The starting design was a helical minibinder of 85 residues, modelled against a bacterial HNH domain-containing protein.

Target sequence: MSWAAWLRWVAEGARCPYCGLDGQPLENWRQMETEHIIPSKSWDLLNLTVACHVCNQAKRDWNPATRRRGYDPTTDMPAPPDEVTRQRLIDVTRQYVKQRLDTGLYTAEIHARMMAEGRAWQKC

Starting sequence: MSEKEFDEILGSLDISEKSKKKIRKEYKGLIEALEFLGPDKVSEETLVDFYAKHVGEQIEIDEEDLKDFKKVVKKVKKELRKESQ

This is the structural model for those sequences.
């Protein structure tokens, strides 16, 4: 786990950037995962955010810079994004994730159940 | 901040040996984060809450541990501010 990526995410409001799930309650915190915005394995802070499990599953290795799955270092964005580009890629990913959830890979009912199971997963 | 400097901070504070061992494991993450973000980007209370949630998922963190971690964070932030200007 990168303390820098998570503390930055907390300082930004501790919400999933794709669906808005509030990460402050422990049950929701447990659903949060380090997310590579560009699926390049780069741990650069500008390529990292934190997103809930459901949104991470809907996104997988989809690359918002190319609008395709995967990352090819010879043809895709080879350097981490700047701050403006980072936000644009997050916004593009948000729309992609919403479309995946709306079109039936993760229906609203399935999404709500997965979030409820995450809350029931909390031991306290 | 170097590992030696961090160990000196731990040794200078009135905190339990139990807490020192737990906190020492988090040296790299804590210091890298505060150096990258700046010592004032994240509050003491936010750091304590993060410690309770992140480390508390892996090992038991009690109220004494949180109180001791807060003392460490205060001192670390103070030392990092001196280095910035």
């Amino acid at each position: 786990m990168s303390w820098a990526a998570w503390l930055r995410w907390v300082a930004e409001g501790a919400r999933c950037p794709y669906c808005g799930l509030d990460g402050q309650p422990l049950e929701n915190w447990r659903q949060m995962e380090t997310e590579h915005i560009i699926p390049s394995k780069s741990w650069d802070l500008l390529n990292l955010t934190v997103a809930c499990h459901v949104c991470n599953q809907a996104k997988r290795d989809w690359n918002p810079a190319t609008r395709r799955r995967g990352y090819d270092p010879t043809t895709d964005m080879p350097a981490p994004p700047d701050e403006v580009t980072r936000q644009r890629l997050i916004d593009v990913t948000r729309q992609y994730v919403k479309q995946r959830l709306d079109t039936g890979l993760y229906t609203a009912e399935i999404h709500a159940r997965m979030m409820a199971e995450g809350r029931a997963w909390q031991k306290c | 901040m170097s590992e030696k400097e961090f160990d000196e901070i731990l040794g200078s504070l009135d905190i339990s040996e139990k807490s020192k061992k737990k906190i020492r494991k988090e040296y790299k993450g804590l210091i890298e984060a505060l150096e990258f973000l700046g010592p004032d980007k994240v509050s003491e209370e936010t750091l304590v809450d993060f410690y309770a949630k992140h480390v508390g998922e892996q090992i038991e963190i009690d109220e004494e541990d949180l109180k001791d971690f807060k003392k460490v964070v205060k001192k670390v932030k103070k030392e990092l501010r001196k280095e910035s200007q």

The binder's second and third helices lay against a largely hydrophobic target surface. From helix 2, Glu26, Leu30 and Ala33 surrounded target Trp3, while Leu37 rested on target Leu7 and Arg8. From helix 3, Phe50 met target Met1, Trp3, Trp6, Leu7 and Trp29. Nearby, binder Lys53 hydrogen-bonded to the backbone of target Gln24, and binder Glu57 formed a salt bridge with target Arg30.

All structures here, and all gains, losses and ties, came from computation rather than measurement. Each trial was compared with the parent sequence, the best design up to that point.

## Trial 1: positions 33 and 42

Changing Ala33 to Phe and Val42 to Gln sharply decreased predicted affinity. Ala33 had fitted against target Trp3 and Ala4, and the loop residue Val42 against target Leu7. The variant had no reliable pose. Crowding by the ring or polarity beside the leucine could have been responsible.

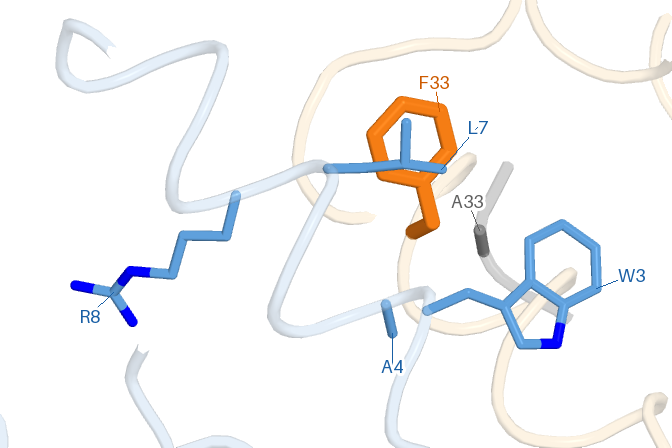
Ala33 to Phe near target Trp3, Ala4, Leu7 and Arg8, with the old side chain gray, the new one orange and target residues blue. Here and below, any dashes link polar atoms that lie close in one sampled model; some don't hold up in repeat predictions, and the text doesn't count them.

## Trial 2: positions 33 and 51

With Ala33 to Asn and Tyr51 to Arg, the design ranked far lower and could not be placed with confidence. Tyr51, in helix 3, had only grazed target Trp3. Both substitutions brought polar groups near that indole, a plausible mismatch, though their effects were not separated.

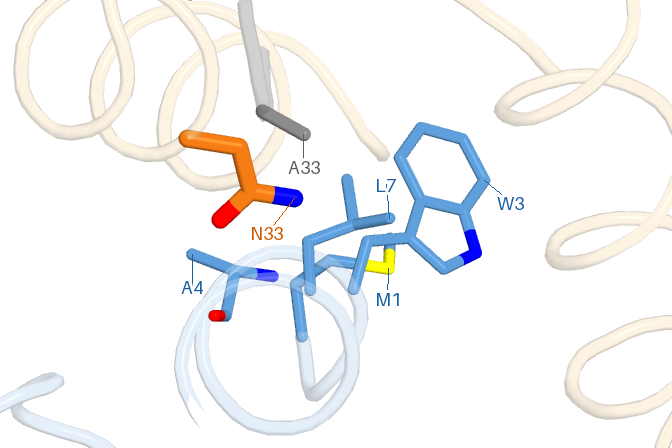
Ala33 to Asn beside target Met1, Trp3, Ala4 and Leu7.

## Trial 3: position 54

His54 to Gln was predicted to bind better. The histidine in helix 3 had packed only on target Met1, whereas glutamine also reached target Trp6 and Trp29. Its flexible side chain probably fitted along the tryptophans more easily than the rigid ring. Gln54 entered the parent sequence.

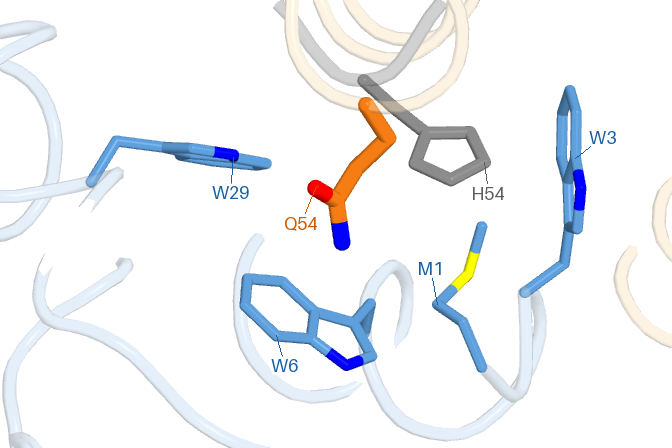
His54 to Gln among target Met1, Trp3, Trp6 and Trp29.

## Trial 4: position 50

Predicted affinity decreased with Phe50 to Tyr. The ring still met target Trp3, Trp6, Leu7 and Trp29, but both it and binder Gln54 lost target Met1. New packing of binder Glu57 on target Arg30 evidently did not compensate. The added hydroxyl may have displaced the methionine in this setting.

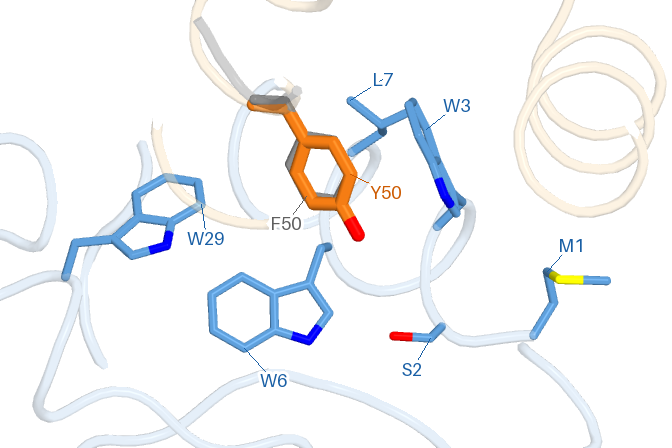
Phe50 to Tyr with target Met1, Trp3, Trp6, Leu7 and Trp29.

## Trial 5: positions 50 and 55

Pairing Phe50 to Tyr with Val55 to Ser gave a far lower ranking, and no dependable pose. The drop exceeded that of tyrosine alone, although Val55 had scarcely reached target Trp3. Serine may have weakened the packing that supported helix 3.

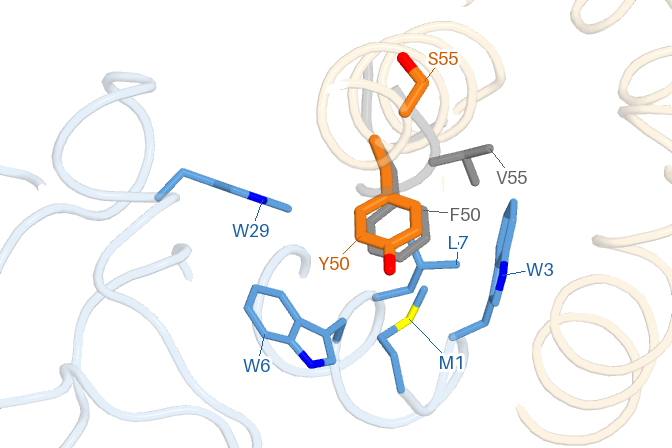
Phe50 to Tyr and Val55 to Ser, laid onto the parent's pose near target Trp3, Trp6, Leu7 and Trp29.

## Trial 6: positions 36 and 53

The variant with Phe36 to Val and Lys53 to Gly was predicted to bind much worse. Phe36, in helix 2, had touched target Leu45, while Lys53 had bonded to target Gln24 and lain on target Trp29. The new arrangement was uncertain, but glycine could supply neither side-chain interaction, and it also tends to destabilize helices.

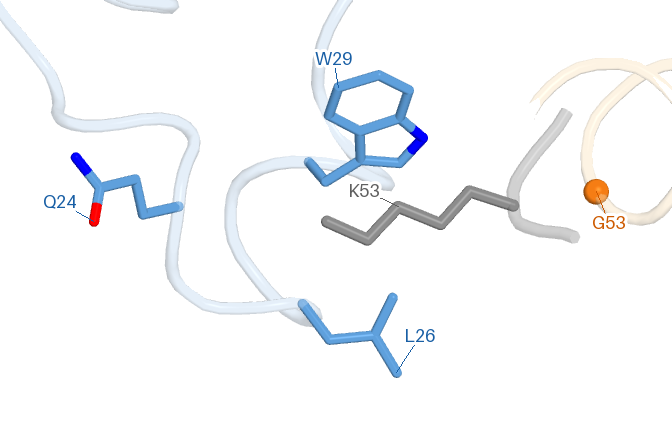
Lys53 to Gly near target Gln24, Leu26 and Trp29.

## Trial 7: positions 50 and 54

Phe50 to Met, together with Gln54 to His, greatly decreased predicted affinity. No trustworthy pose emerged. The pair removed the ring nestled among the target's tryptophans and reversed the gain of trial 3, so both substitutions may have contributed.

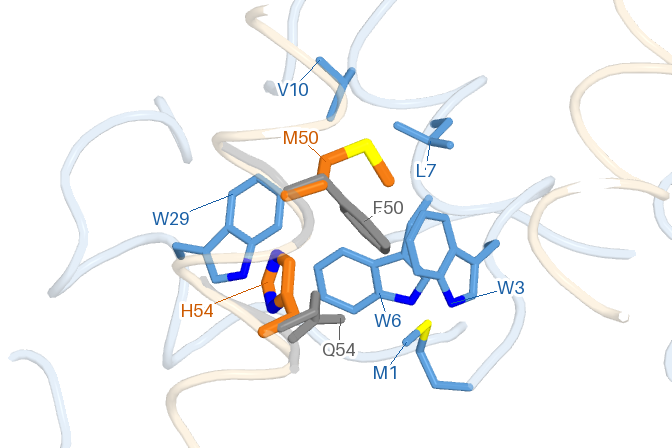
Phe50 to Met and Gln54 to His, laid onto the parent's pose near target Met1, Trp3, Trp6 and Trp29.

## Trial 8: positions 30 and 54

Leu30 to Phe with Gln54 to Asn ranked far below the parent sequence. Position 30 still packed on target Trp3. The shorter asparagine kept target Met1 and Trp29 but lost Trp6. That suggested reach mattered at position 54, although the bulkier Phe30 could also have carried a cost.

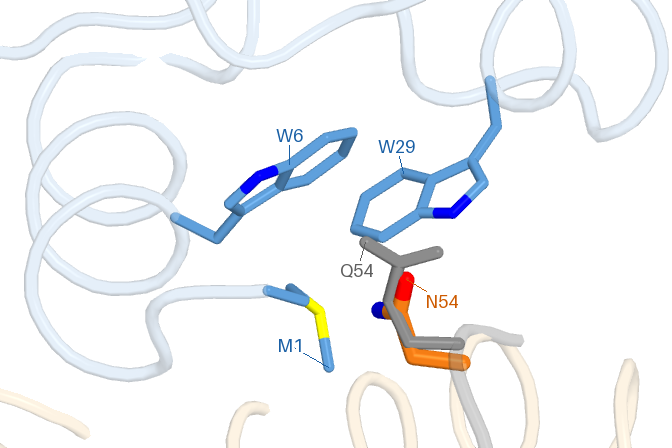
Gln54 to Asn beside target Met1, Trp6 and Trp29.

## Trial 9: positions 36 and 53

Predicted affinity increased with Phe36 to Leu and Lys53 to Arg. Leu36 gave up target Leu45 and only brushed target Ala4. Arg53 preserved the hydrogen bond to the target Gln24 backbone and the packing on Trp29, and added target Leu26. Arginine's length and broad guanidinium offered a plausible explanation, but it was not tested alone. Both substitutions were carried forward.

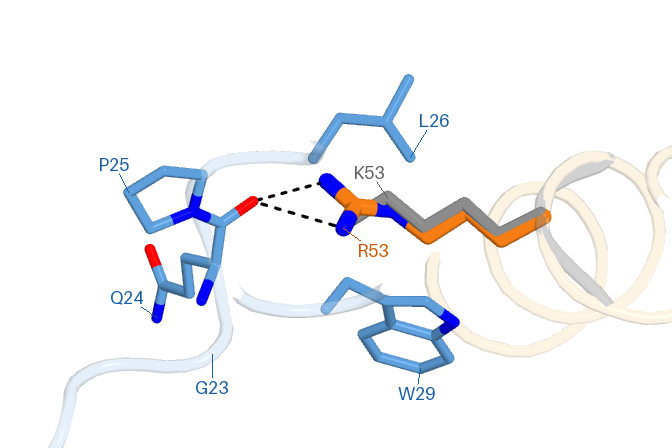
Lys53 to Arg with target Gln24, Pro25, Leu26 and Trp29.

## Trial 10: position 53

Arg53 to Met was predicted to bind far worse. Methionine still packed on target Leu26 and Trp29 but could not donate a hydrogen bond to the Gln24 backbone. This single substitution suggested that the charged, hydrogen-bonding tip mattered beyond the packing beneath it.

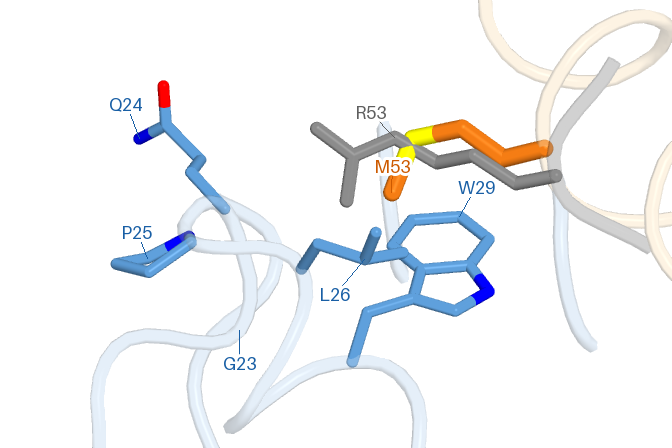
Arg53 to Met with target Gln24, Pro25, Leu26 and Trp29.

## Trial 11: positions 41 and 50

The combination of Lys41 to Arg and Phe50 to Leu ranked lower. Position 41, in the loop between helices 2 and 3, touched target Ala11 before and after, and Leu50 kept all of phenylalanine's partners. The contacts therefore did not explain the decrease, though leucine may have filled the space less fully.

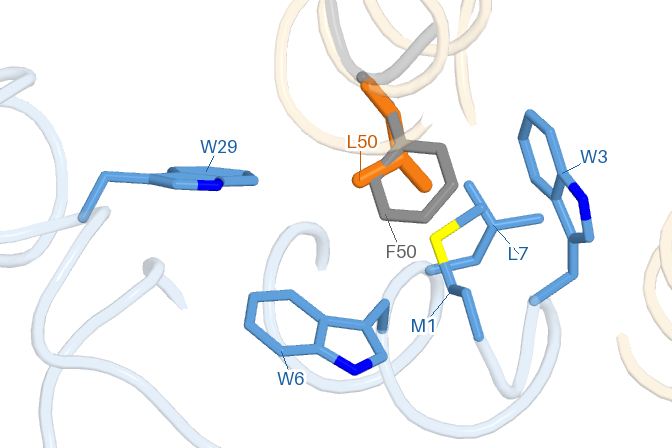
Phe50 to Leu among target Met1, Trp3, Trp6, Leu7 and Trp29.

## Trial 12: positions 26 and 41

With Glu26 to His and Lys41 to Ile, the design was predicted to bind better. His26 packed on target Trp3 without glutamate's hydrogen bond, and Ile41 stayed on target Ala11. Both replaced charged side chains beside nonpolar surface, which may have helped.

Elsewhere, binder Leu36 gained target Leu45, Leu37 gained target Ala4, and Val42 moved from target Leu7 to Ala11, while Gln54 lost a hydrogen bond to target Trp29. Neither substitution could be credited alone, and both joined the parent sequence.

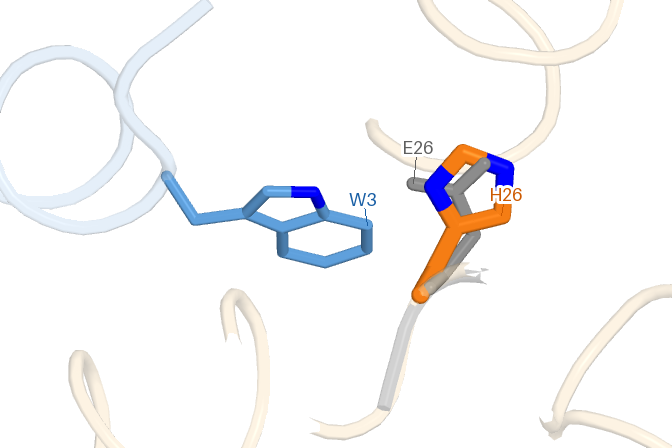
Glu26 to His against target Trp3.

## Trial 13: positions 36 and 37

Predicted affinity fell steeply after Leu36 to Val and Leu37 to Lys. The leucines had covered target Leu45 and target Ala4, Leu7 and Arg8, respectively, and the variant lacked a credible pose. Lysine near Arg8 risked charge repulsion, while valine is shorter than leucine and less suited to a helix.

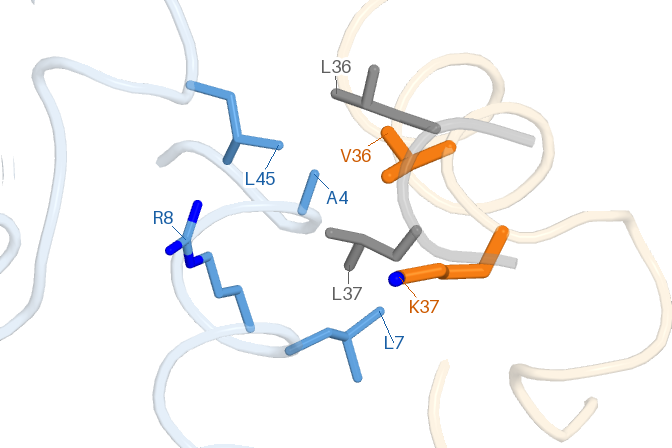
Leu36 to Val and Leu37 to Lys near target Ala4, Leu7, Arg8 and Leu45.

## Trial 14: position 50

Phe50 to Tyr, made in the updated parent sequence, left predicted affinity about the same. As in trial 4, positions 50 and 54 lost target Met1 while the ring kept its other partners. The contacts did not reveal why this was tolerated here, but the hydroxyl's cost apparently depended on the surrounding sequence. Phe50 was retained.

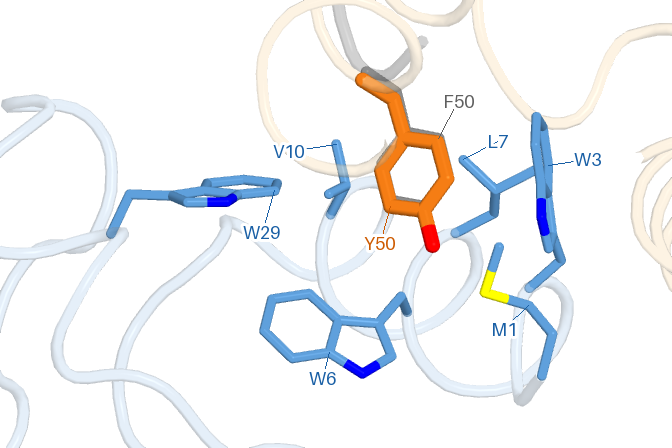
Phe50 to Tyr among target Met1, Trp3, Trp6, Leu7 and Trp29.

## Trial 15: positions 30 and 50

Leu30 to His plus Phe50 to Leu ranked much lower. His30 remained on target Trp3, but Leu50 exchanged all its former partners for target Val10. Binder His26 lost target Trp3, Gln54 traded target Met1 and Trp6 for Trp3, and Ile41 and Val42 gained target Leu7. Because Leu50 had kept its contacts in trial 11, the polar His30 or the changed parent probably contributed to this rearrangement.

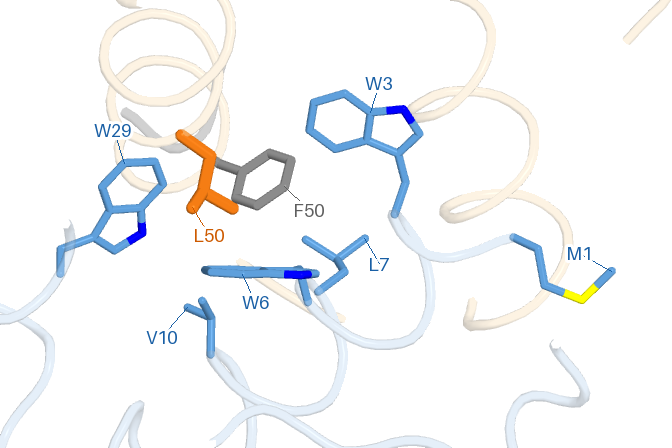
Phe50 to Leu with target Trp3, Trp6, Leu7, Val10 and Trp29.

## Trial 16: positions 37 and 53

Introducing Leu37 to Phe and Arg53 to Trp caused a large decrease in predicted affinity, with no convincing placement on the target. Large rings replaced the leucine on target Leu7 and the arginine bonded to target Gln24. Either may have been hard to accommodate.

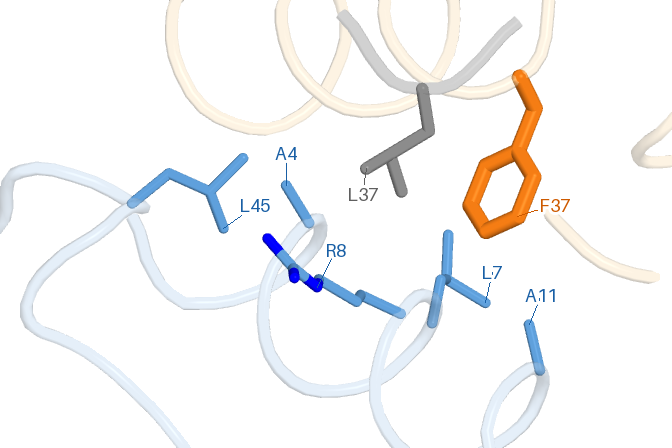
Leu37 to Phe near target Ala4, Leu7, Arg8 and Leu45.

## Trial 17: position 37

Leu37 to Phe on its own was predicted to bind much worse. The ring kept target Ala4 and Arg8 but touched Leu45 in place of Leu7. Hydrophobicity alone therefore seemed insufficient, and leucine's branched shape probably fitted the target helix better. This substitution could by itself have accounted for the decrease in trial 16.

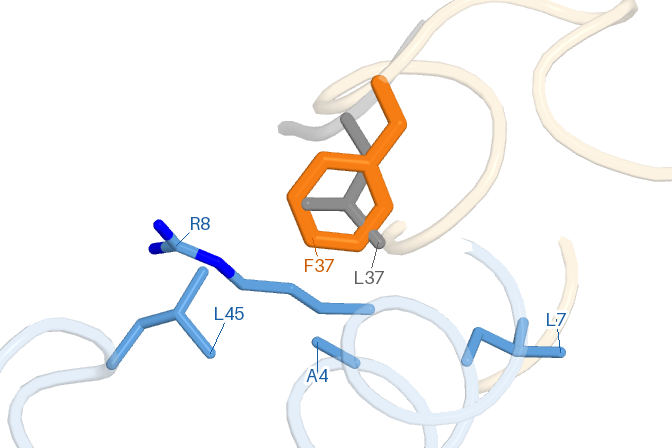
Leu37 to Phe beside target Ala4, Leu7, Arg8 and Leu45.

## Trial 18: positions 50 and 53

The design carrying Phe50 to Leu and Arg53 to Ile ranked far lower, and its pose was unresolved. It lacked both the ring among the target's tryptophans and a side chain able to bond to target Gln24. The result was consistent with trials 10 and 11, without apportioning the loss.

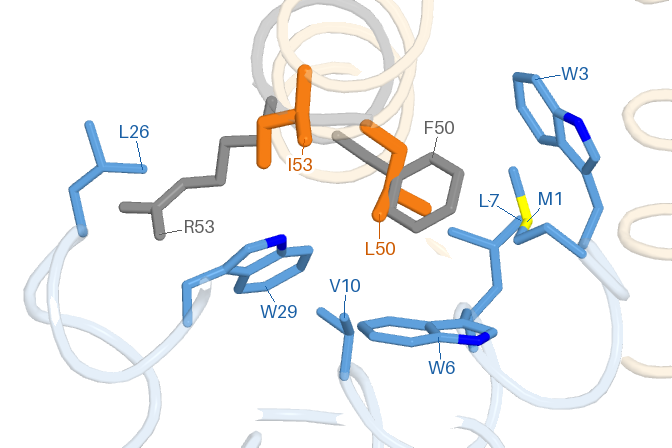
Phe50 to Leu and Arg53 to Ile, laid onto the parent's pose near target Trp3, Trp6, Leu26 and Trp29.

## Trial 19: positions 29 and 37

Gly29 to Tyr with Leu37 to Ala markedly decreased predicted affinity. The binder shifted: position 29, once at the fringe of target Trp3, now packed on target Ala4 and Leu7, which position 37 left for Ala11. Binder Leu30 and Ala33 lost target Trp3, despite new His26 contacts with target Met1 and Trp3. Added bulk at one site and lost bulk at the other probably pushed helix 2 out of register.

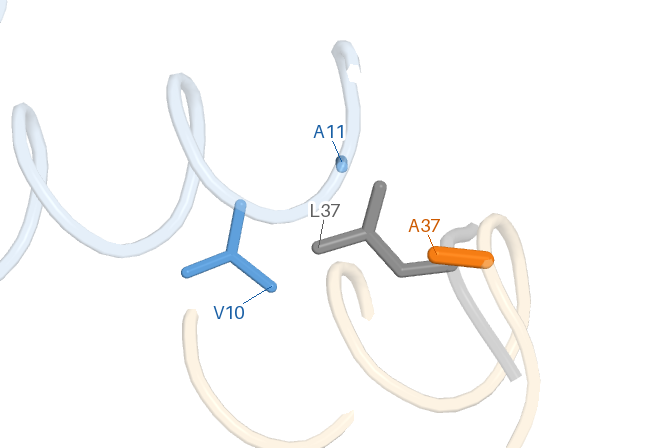
Leu37 to Ala near target Val10 and Ala11, with the old binder laid onto the new pose.

## The final design

The best design came from trial 12. It carried His26, Leu36, Ile41, Arg53 and Gln54, had a confidently modelled interface, and was predicted to bind far better than the start.

Final sequence: MSEKEFDEILGSLDISEKSKKKIRKHYKGLIEALELLGPDIVSEETLVDFYARQVGEQIEIDEEDLKDFKKVVKKVKKELRKESQ

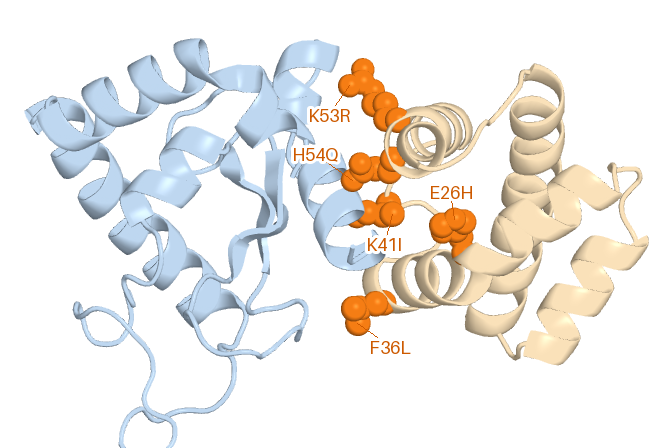
The final complex, with the target pale blue, the binder pale orange and side chains that differ from the start as orange spheres.

## What the predictions favored

The predictions favored close nonpolar packing along the target's first helix. Binder Leu30 and the small Ala33 covered target Trp3, Leu37 fitted against target Ala4, Leu7 and Arg8, and an aromatic ring at position 50 sat among the tryptophans. Phenylalanine was the safer ring, since tyrosine at best tied.

Beside this core, the target favored long polar side chains: Gln54 reaching target Trp6 and Trp29, and Arg53 bonding to the target Gln24 backbone. Binder Glu57 kept its salt bridge to target Arg30 but was never varied. His26, Leu36 and Ile41 were supported only as members of pairs.

The clearest things to avoid were an aromatic ring at position 37 and loss of the hydrogen-bonding tip at position 53. Paired substitutions also argued, less firmly, against larger or polar residues at positions 30 and 33, a charged or tiny residue at 37, a nonaromatic residue at 50, and a shorter side chain at 54.